Interviewer: The target is a DUF2066 domain-containing protein from Photobacterium.

Target sequence: MKPLKMIPLALGFALSATQAHSAAFGVSLEWKTDDALTVLEGMNDQRSAFSELIKEGIIHDLFVRHSTVDGKQFPIINFVMEADSADQVLKRLEPLPFFKDDVVKISAIRDIGTKWLDKEMIQNTYSLELTWLEPQQNLLVDQILGKDLQKVVNWNAQGVVTSAYLSIQEFDGNLKQPTYSIAVQARDEDHVQEIAQELEAVKTESVSYSIMYLGYKMNI

Starting minibinder sequence: RLELFLEVLQKMMKKHGLDSSWSAAQNVFMKKMFKPEELTEKEKEVVKEALEELRKIKKEEEENS

In silico complex, binder last:
């Protein structure tokens, strides 16, 4: 069996991202309007404005997430934007129709690091986001992260993972703290829990993680 | 109510003999919002009828307020 040297370049890339403050920001939205007609009638203008950001390479991924209204799921988007800061994310979004007209509100902006895997798929997708509970020694992190990233590469090749993002925060004393987000195709949330349990970081209780149903990964 | 459109869409899908589950209505709505080119001609007609009904409902609410 040939050894897979999966991630020296990916880890090196993530570690070298200290020069310019430009990162991928995961942006989560919620509906602010309660008027379905306003949403439907304005969607083409909003989609056109987003299309321009996609063409410029500013938006990296677009996912449909479900918001809950009266116990029923109703779709809304999440997306990933390249930006220098959360303030730049806000300034780019402010003039867009749904933001300007208070159709949506931003519920979260998260620095999720750098995109390193992608795959086109149209199936039910979940976000699995893992945050290390505390900084740990470089060697321990590298051992656990190396196993997990190899699993993510294999899952990407199989079509299980369609997007992957990685951020590693470094601290004095040879400590580092990864955060990684993956878009996982799965039957349901229980299946995503099973997939999460395969990760070394979960097995060693090194992370907390969250699962969010996304619906579709949009092919952009 | 945001979910009102999906309720109206379910009615129109049932009227046209389509799968009218909540999941099916969500799928048609997601296509309308994000991939309108993937709507079938019957789905386009159903969406048009649902929008017309939603506009009627909104107009009646305005007249009653």
């Amino acid at each position: 069996m040939k050894p897979l040297k999966m991630i020296p370049l990916a880890l090196g890339f993530a570690l070298s991202a200290t020069q310019a403050h430009s990162a991928a920001f995961g942006v989560s939205l919620e509906w602010k309007t309660d008027d379905a007609l306003t949403v439907l009638e304005g969607m083409n203008d909003q989609r056109s404005a987003f299309s321009e950001l996609i063409k410029e390479g500013i938006i990296h991924d677009l996912f449909v997430r479900h918001s809950t209204v009266d116990g029923k799921q109703f779709p809304i988007i999440n997306f990933v934007m390249e930006a220098d800061s959360a303030d730049q994310v806000l300034k780019r979004l402010e003039p867009l129709p749904f933001f300007k007209d208070d159709v949506v509100k931003i519920s979260a902006i998260r620095d999720i690091g750098t995109k390193w895997l992608d795959k086109e798929m149209i199936q039910n997708t979940y976000s699995l986001e893992l945050t290390w509970l505390e900084p740990q020694q470089n060697l321990l992190v590298d051992q656990i992260l190396g196993k997990d990233l190899q699993k993510v590469v294999n899952w990407n090749a199989q079509g299980v993972v369609t997007s992957a993002y990685l951020s590693i925060q470094e601290f004095d004393g040879n400590l580092k703290q990864p955060t990684y987000s993956i878009a996982v195709q799965a039957r349901d949330e229980d299946h995503v829990q099973e997939i999460a349990q395969e990760l070394e970081a979960v097995k060693t209780e090194s992370v907390s993680y969250s699962i969010m149903y996304l619906g579709y990964k949009m092919n952009i | 109510r945001l979910e009102l459109f999906l309720e109206v869409l379910q009615k129109m899908m049932k009227k046209h003999g389509l799968d009218s589950s909540w999941s099916a209505a969500q799928n048609v709505f997601m296509k309308k919002m994000f991939k309108p080119e993937e709507l079938t001609e019957k789905e386009k007609e159903v969406v048009k009828e649902a929008l017309e009904e939603l506009r009627k409902i909104k107009k009646e609410e305005e007249e009653n307020s």

Designer: All structures and binding outcomes here are computed predictions, not measurements.

Interviewer: What does F5I, in the binder's first helix, do?

Designer: Predicted affinity increases greatly, and this variant becomes the incumbent. F5 rests against target L40, whereas I5 reaches target A36, V39 and F74. The compact, branched side chain seems to suit this hydrophobic patch better than a ring. Binder L54 also picks up target L40.

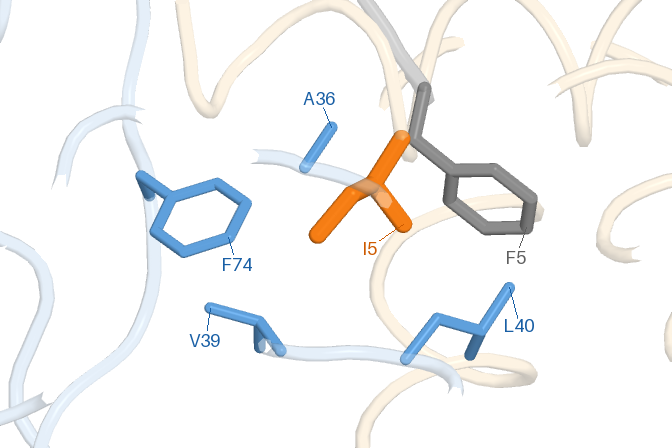
F5I beside target A36, V39, L40 and F74, with the old side chain gray, the new one orange and target residues blue. Only one of the repeated predictions is pictured each time, with dashes for its possible hydrogen bonds; the text follows the consensus of the predictions, so the two can differ.

Interviewer: How about F34Y in helix 2, with L54K in helix 3?

Designer: Predicted binding is far weaker, so the incumbent stays. Before the swaps, F34 meets target L62, I77 and M218, and L54 meets target A36, L37 and L40. The variant cannot be placed reliably. Bringing a hydroxyl and a charge to greasy surfaces may be costly, but their effects can't be separated.

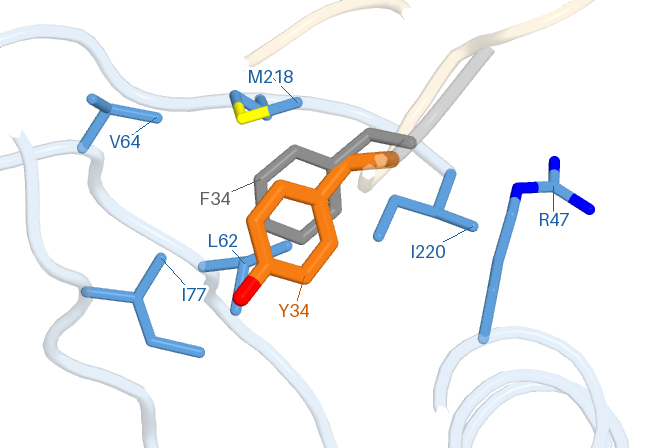
F34Y with target R47, L62, V64, I77, M218 and I220.

Interviewer: And L2M in helix 1, with M33D in helix 2?

Designer: This variant is predicted to bind far worse and is dropped. In the incumbent, L2 lies against target W31, T33, D34 and F74, and M33 against target M43. No dependable pose emerges afterward. A carboxylate facing methionine is a plausible problem, though neither swap is tested alone.

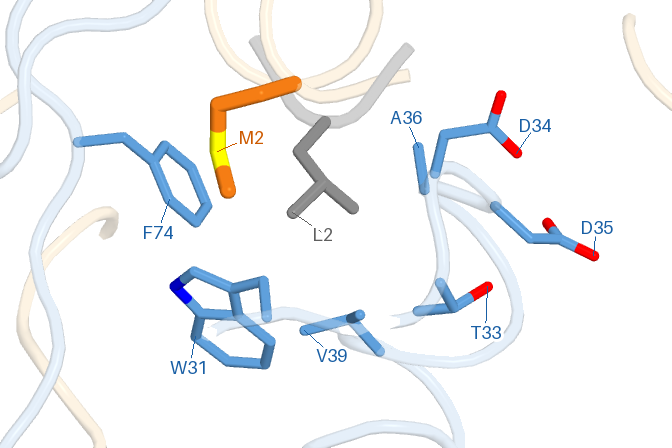
L2M, laid onto the earlier design's pose, near target W31, T33, D34 and F74.

Interviewer: What happens with F29S in helix 2 and L51P in helix 3?

Designer: The modelled interaction gets weaker, and neither is kept. F29 spans target W31, V39, M43, F74 and P75, while serine only grazes the last two. P51 retains leucine's contact with target L40 but loses E41. Lost hydrophobic packing and proline's tendency to disrupt helices could both contribute.

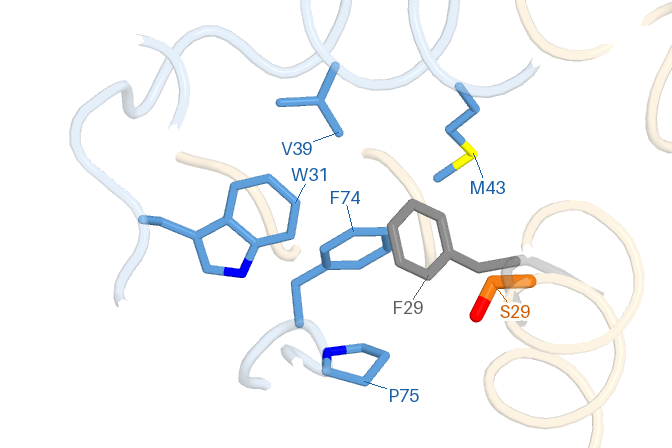
F29S among target W31, V39, M43, F74 and P75.

Interviewer: What about W22H in helix 2, together with L54M?

Designer: Predicted affinity decreases, so the incumbent holds. W22 leans on target K72 and hydrogen-bonds to the backbone of target Q73, whereas histidine merely brushes Q73. M54 keeps target A36 and L40 but lets go of L37. Either loss might explain the result.

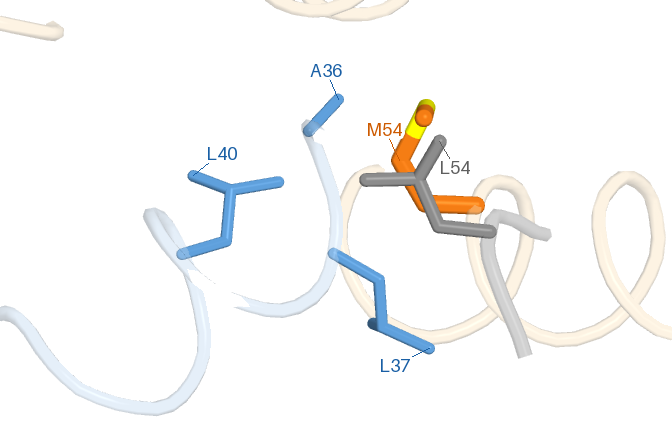
L54M beside target A36, L37 and L40.

Interviewer: How does F34L fare?

Designer: It is predicted to bind better and joins F5I in the incumbent. Leucine keeps target L62 while giving up the ring's contacts with I77 and M218, and binder Q26 gains target Q73. A smaller nonpolar residue may fit more comfortably, but the contacts alone don't explain the gain.

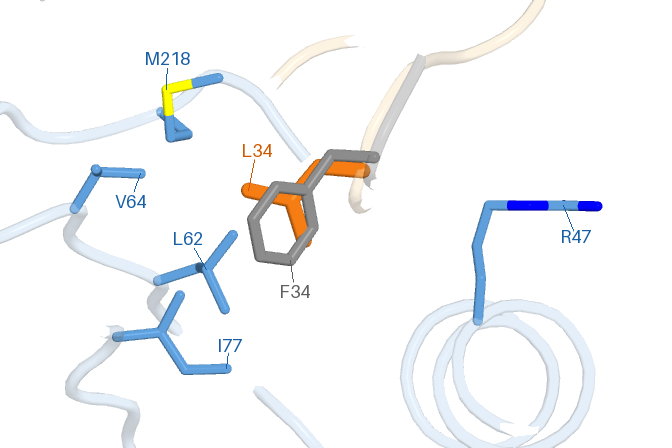
F34L with target R47, L62, V64, I77 and M218.

Interviewer: And the same swap nearby, F29L?

Designer: Predicted binding is about the same, so F29 stays. Leucine still reaches target M43, F74 and P75, though no longer W31 or V39. Set beside the serine variant, this suggests that a sizeable hydrophobic group matters more here than aromaticity.

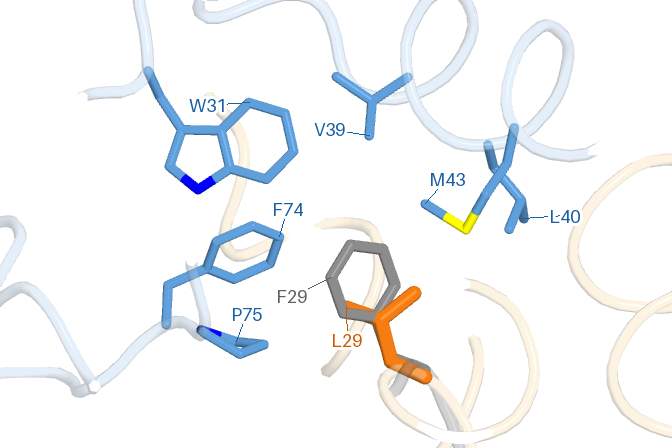
F29L among target W31, V39, L40, M43, F74 and P75.

Interviewer: What do Q26L and K32I, both in helix 2, do?

Designer: The modelled interaction gets stronger, and both are carried forward. Q26 touches target Q73, while L26 settles against target H66 and P75. K32 contacts target M43 and hydrogen-bonds to N44. Isoleucine loses that bond but keeps M43, adds target L40 and bonds through its backbone to target R47. Broader nonpolar coverage probably helps, with the credit going to the pair.

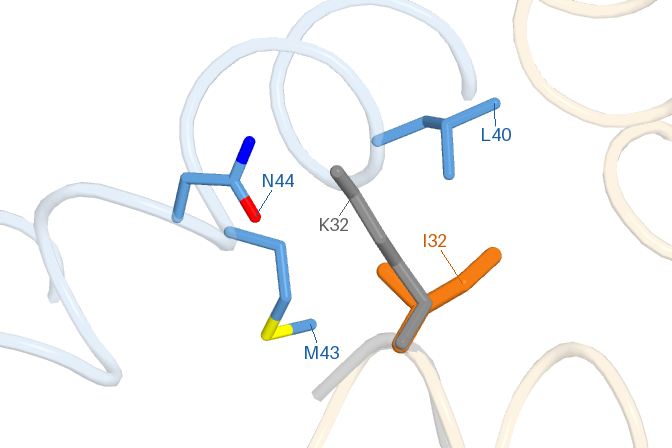
K32I beside target L40, M43 and N44.

Interviewer: What about M30V in helix 2, with L51K?

Designer: Predicted affinity is essentially unchanged, and the incumbent remains. Valine covers target V64 and P75 as methionine does. K51 stays on target L40, perhaps through its hydrocarbon stem, but loses leucine's contact with target E41 and forms no salt bridge there.

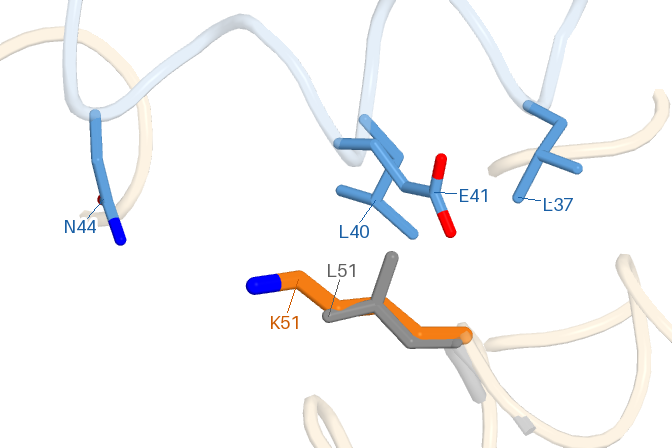
L51K near target L37, L40, E41 and N44.

Interviewer: How do L2Y and E3R, early in helix 1, turn out?

Designer: The variant is expected to bind about equally well and isn't adopted. Y2 retains target W31 and F74 and gains a backbone hydrogen bond with D34, but sheds leucine's packing against T33, D34, D35 and V39. R3 lies along target V69 and F74, which glutamate hardly reaches. Gains and losses may cancel.

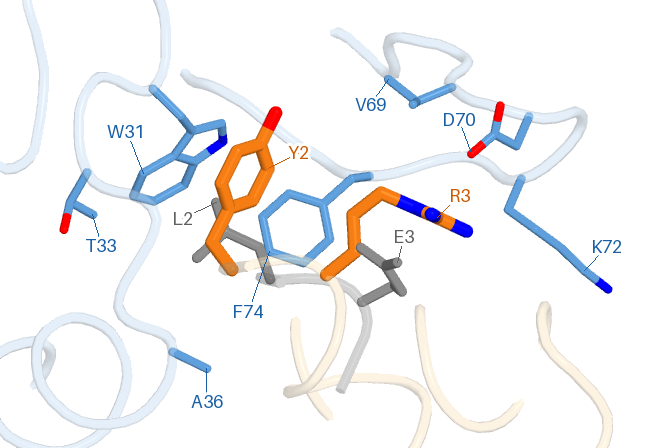
L2Y and E3R with target W31, T33, V69, D70 and F74.

Interviewer: And L2W with L51F?

Designer: That is expected to be a much weaker binder, so both leucines stay. W2 loses target D34 and D35 while hydrogen-bonding to the backbone of T33. F51 keeps target L40 and trades E41 for L37. Binder I5 and F29 both lose target F74, so the added bulk may displace neighbouring contacts, though I can't say which ring is responsible.

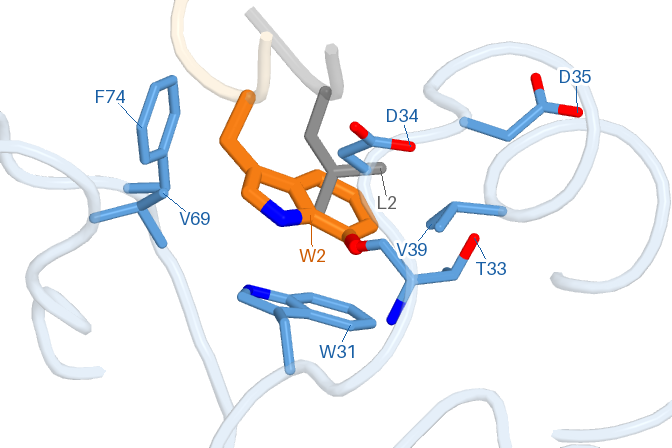
L2W among target W31, T33, D34, D35, V39 and F74.

Interviewer: What happens when E3T accompanies M30V?

Designer: Predicted binding is stronger, and both enter the incumbent. T3 sits against target V69, which E3 only skims, and V30 preserves the contacts with target V64 and P75. Binder L26 gains target Q73, and binder L34 regains target I77. A small uncharged residue may suit the spot near V69 and the target's acidic D70. The earlier tie involving M30V points toward threonine, but that variant also carries L51K, so neither swap is isolated.

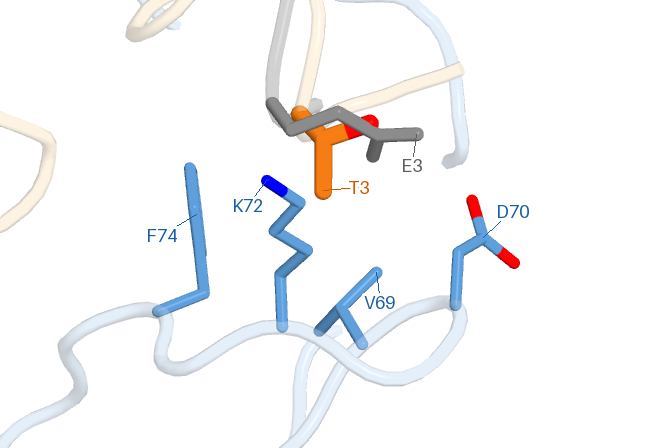
E3T beside target V69, D70, K72 and F74.

Interviewer: What does K58N do in helix 3?

Designer: The modelled interaction holds steady, and K58 is retained. Asparagine keeps the contact with target L37 but loses lysine's salt bridge to target D35. That bridge apparently adds little, as is common when water competes for charged groups.

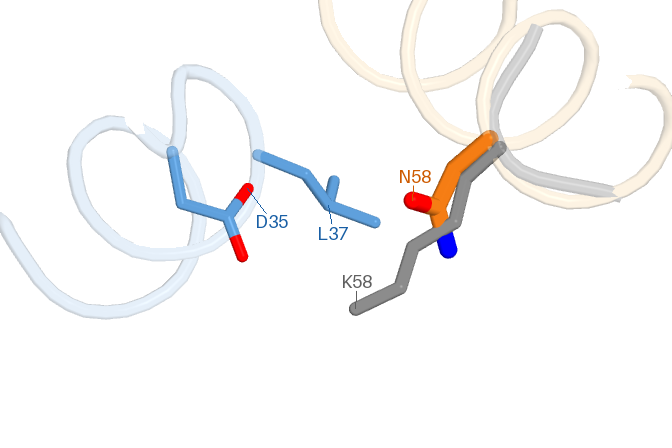
K58N with target D35 and L37.

Interviewer: How about L54Y?

Designer: It is predicted to bind worse, so leucine stays. Tyrosine keeps target A36 and L37 and hydrogen-bonds to D35 and the A36 backbone, but loses L40. Binder I5 and F29 also lose target V39, and F29 loses target M43. The new bonds seem not to repay the disturbed hydrophobic packing.

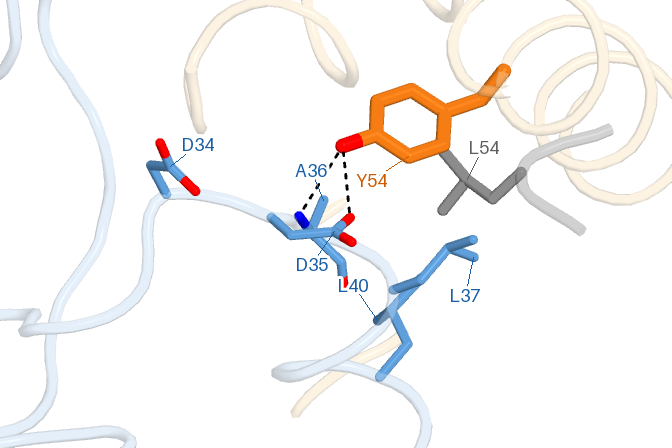
L54Y near target D34, D35, A36, L37 and L40.

Interviewer: And L4W, in helix 1?

Designer: Predicted affinity barely moves, leaving the incumbent in place. Leucine rests on target A36, which tryptophan scarcely touches. This position probably lies at the rim, where extra bulk makes little difference.

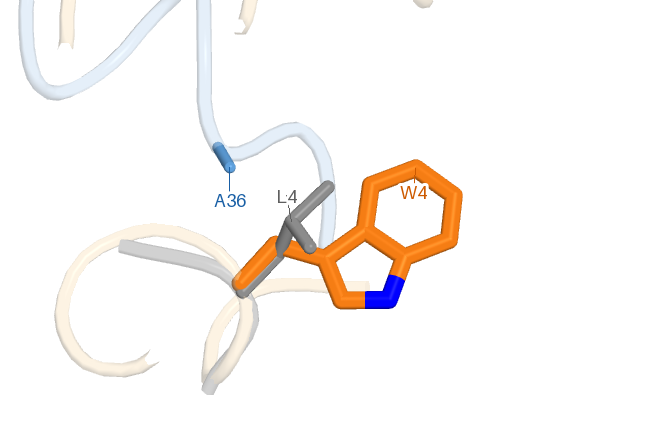
L4W beside target A36.

Interviewer: How does L2V fare?

Designer: Predicted binding is much the same, and L2 is kept. Valine holds target T33, D34 and F74 but loses W31, while binder T3 gains target F74. Reaching W31 from here appears dispensable.

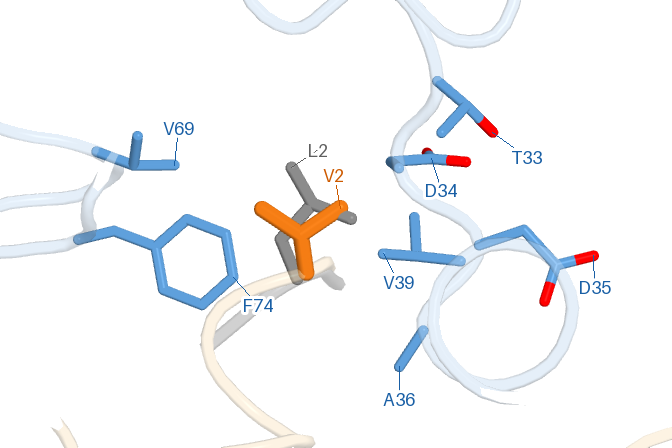
L2V among target T33, D34, V39, V69 and F74.

Interviewer: Which design comes out best overall?

Designer: The incumbent carrying E3T, F5I, Q26L, M30V, K32I and F34L, which is predicted to bind far better than the start.

Final sequence: RLTLILEVLQKMMKKHGLDSSWSAALNVFVKIMLKPEELTEKEKEVVKEALEELRKIKKEEEENS

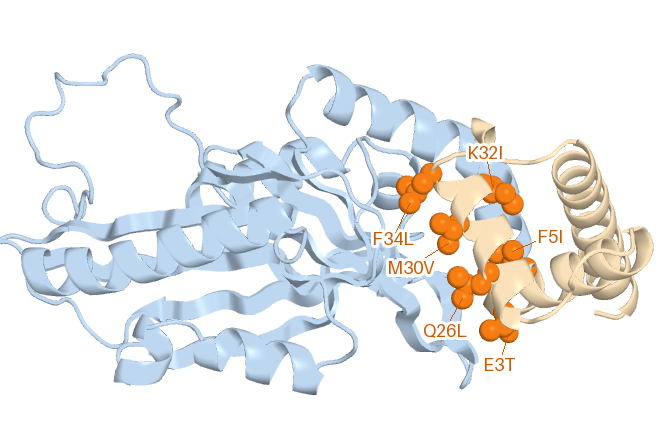
The whole final complex, with the target pale blue, the binder pale orange and side chains that differ from the start as orange spheres.

Interviewer: So what does this target want from a binder?

Designer: The predictions favor moderately sized nonpolar side chains across a broad hydrophobic surface. In helix 1, the clearest preference is isoleucine at 5, against target A36, V39 and F74. Leucine or valine serves at 2, and threonine at 3 is favored alongside valine at 30.

In helix 2, they favor phenylalanine or leucine at 29, over target M43, F74 and P75, and leucine at 34, by target L62. Leucine at 26 and isoleucine at 32 together extend the coverage. Tryptophan at 22, bonded to the backbone of target Q73, looks worth keeping. In helix 3, leucine at 54 covers target A36, L37 and L40, and every variant replacing it has weaker predicted binding. The side chain at 4 and the salt bridge from 58 seem to matter little.

The predictions argue against tyrosine at 54, despite its hydrogen bonds. Less certainly, because those swaps come in pairs, they also discourage polar or charged groups at 29, 33, 34 and 54, proline at 51, and large rings at 2 and 51 together.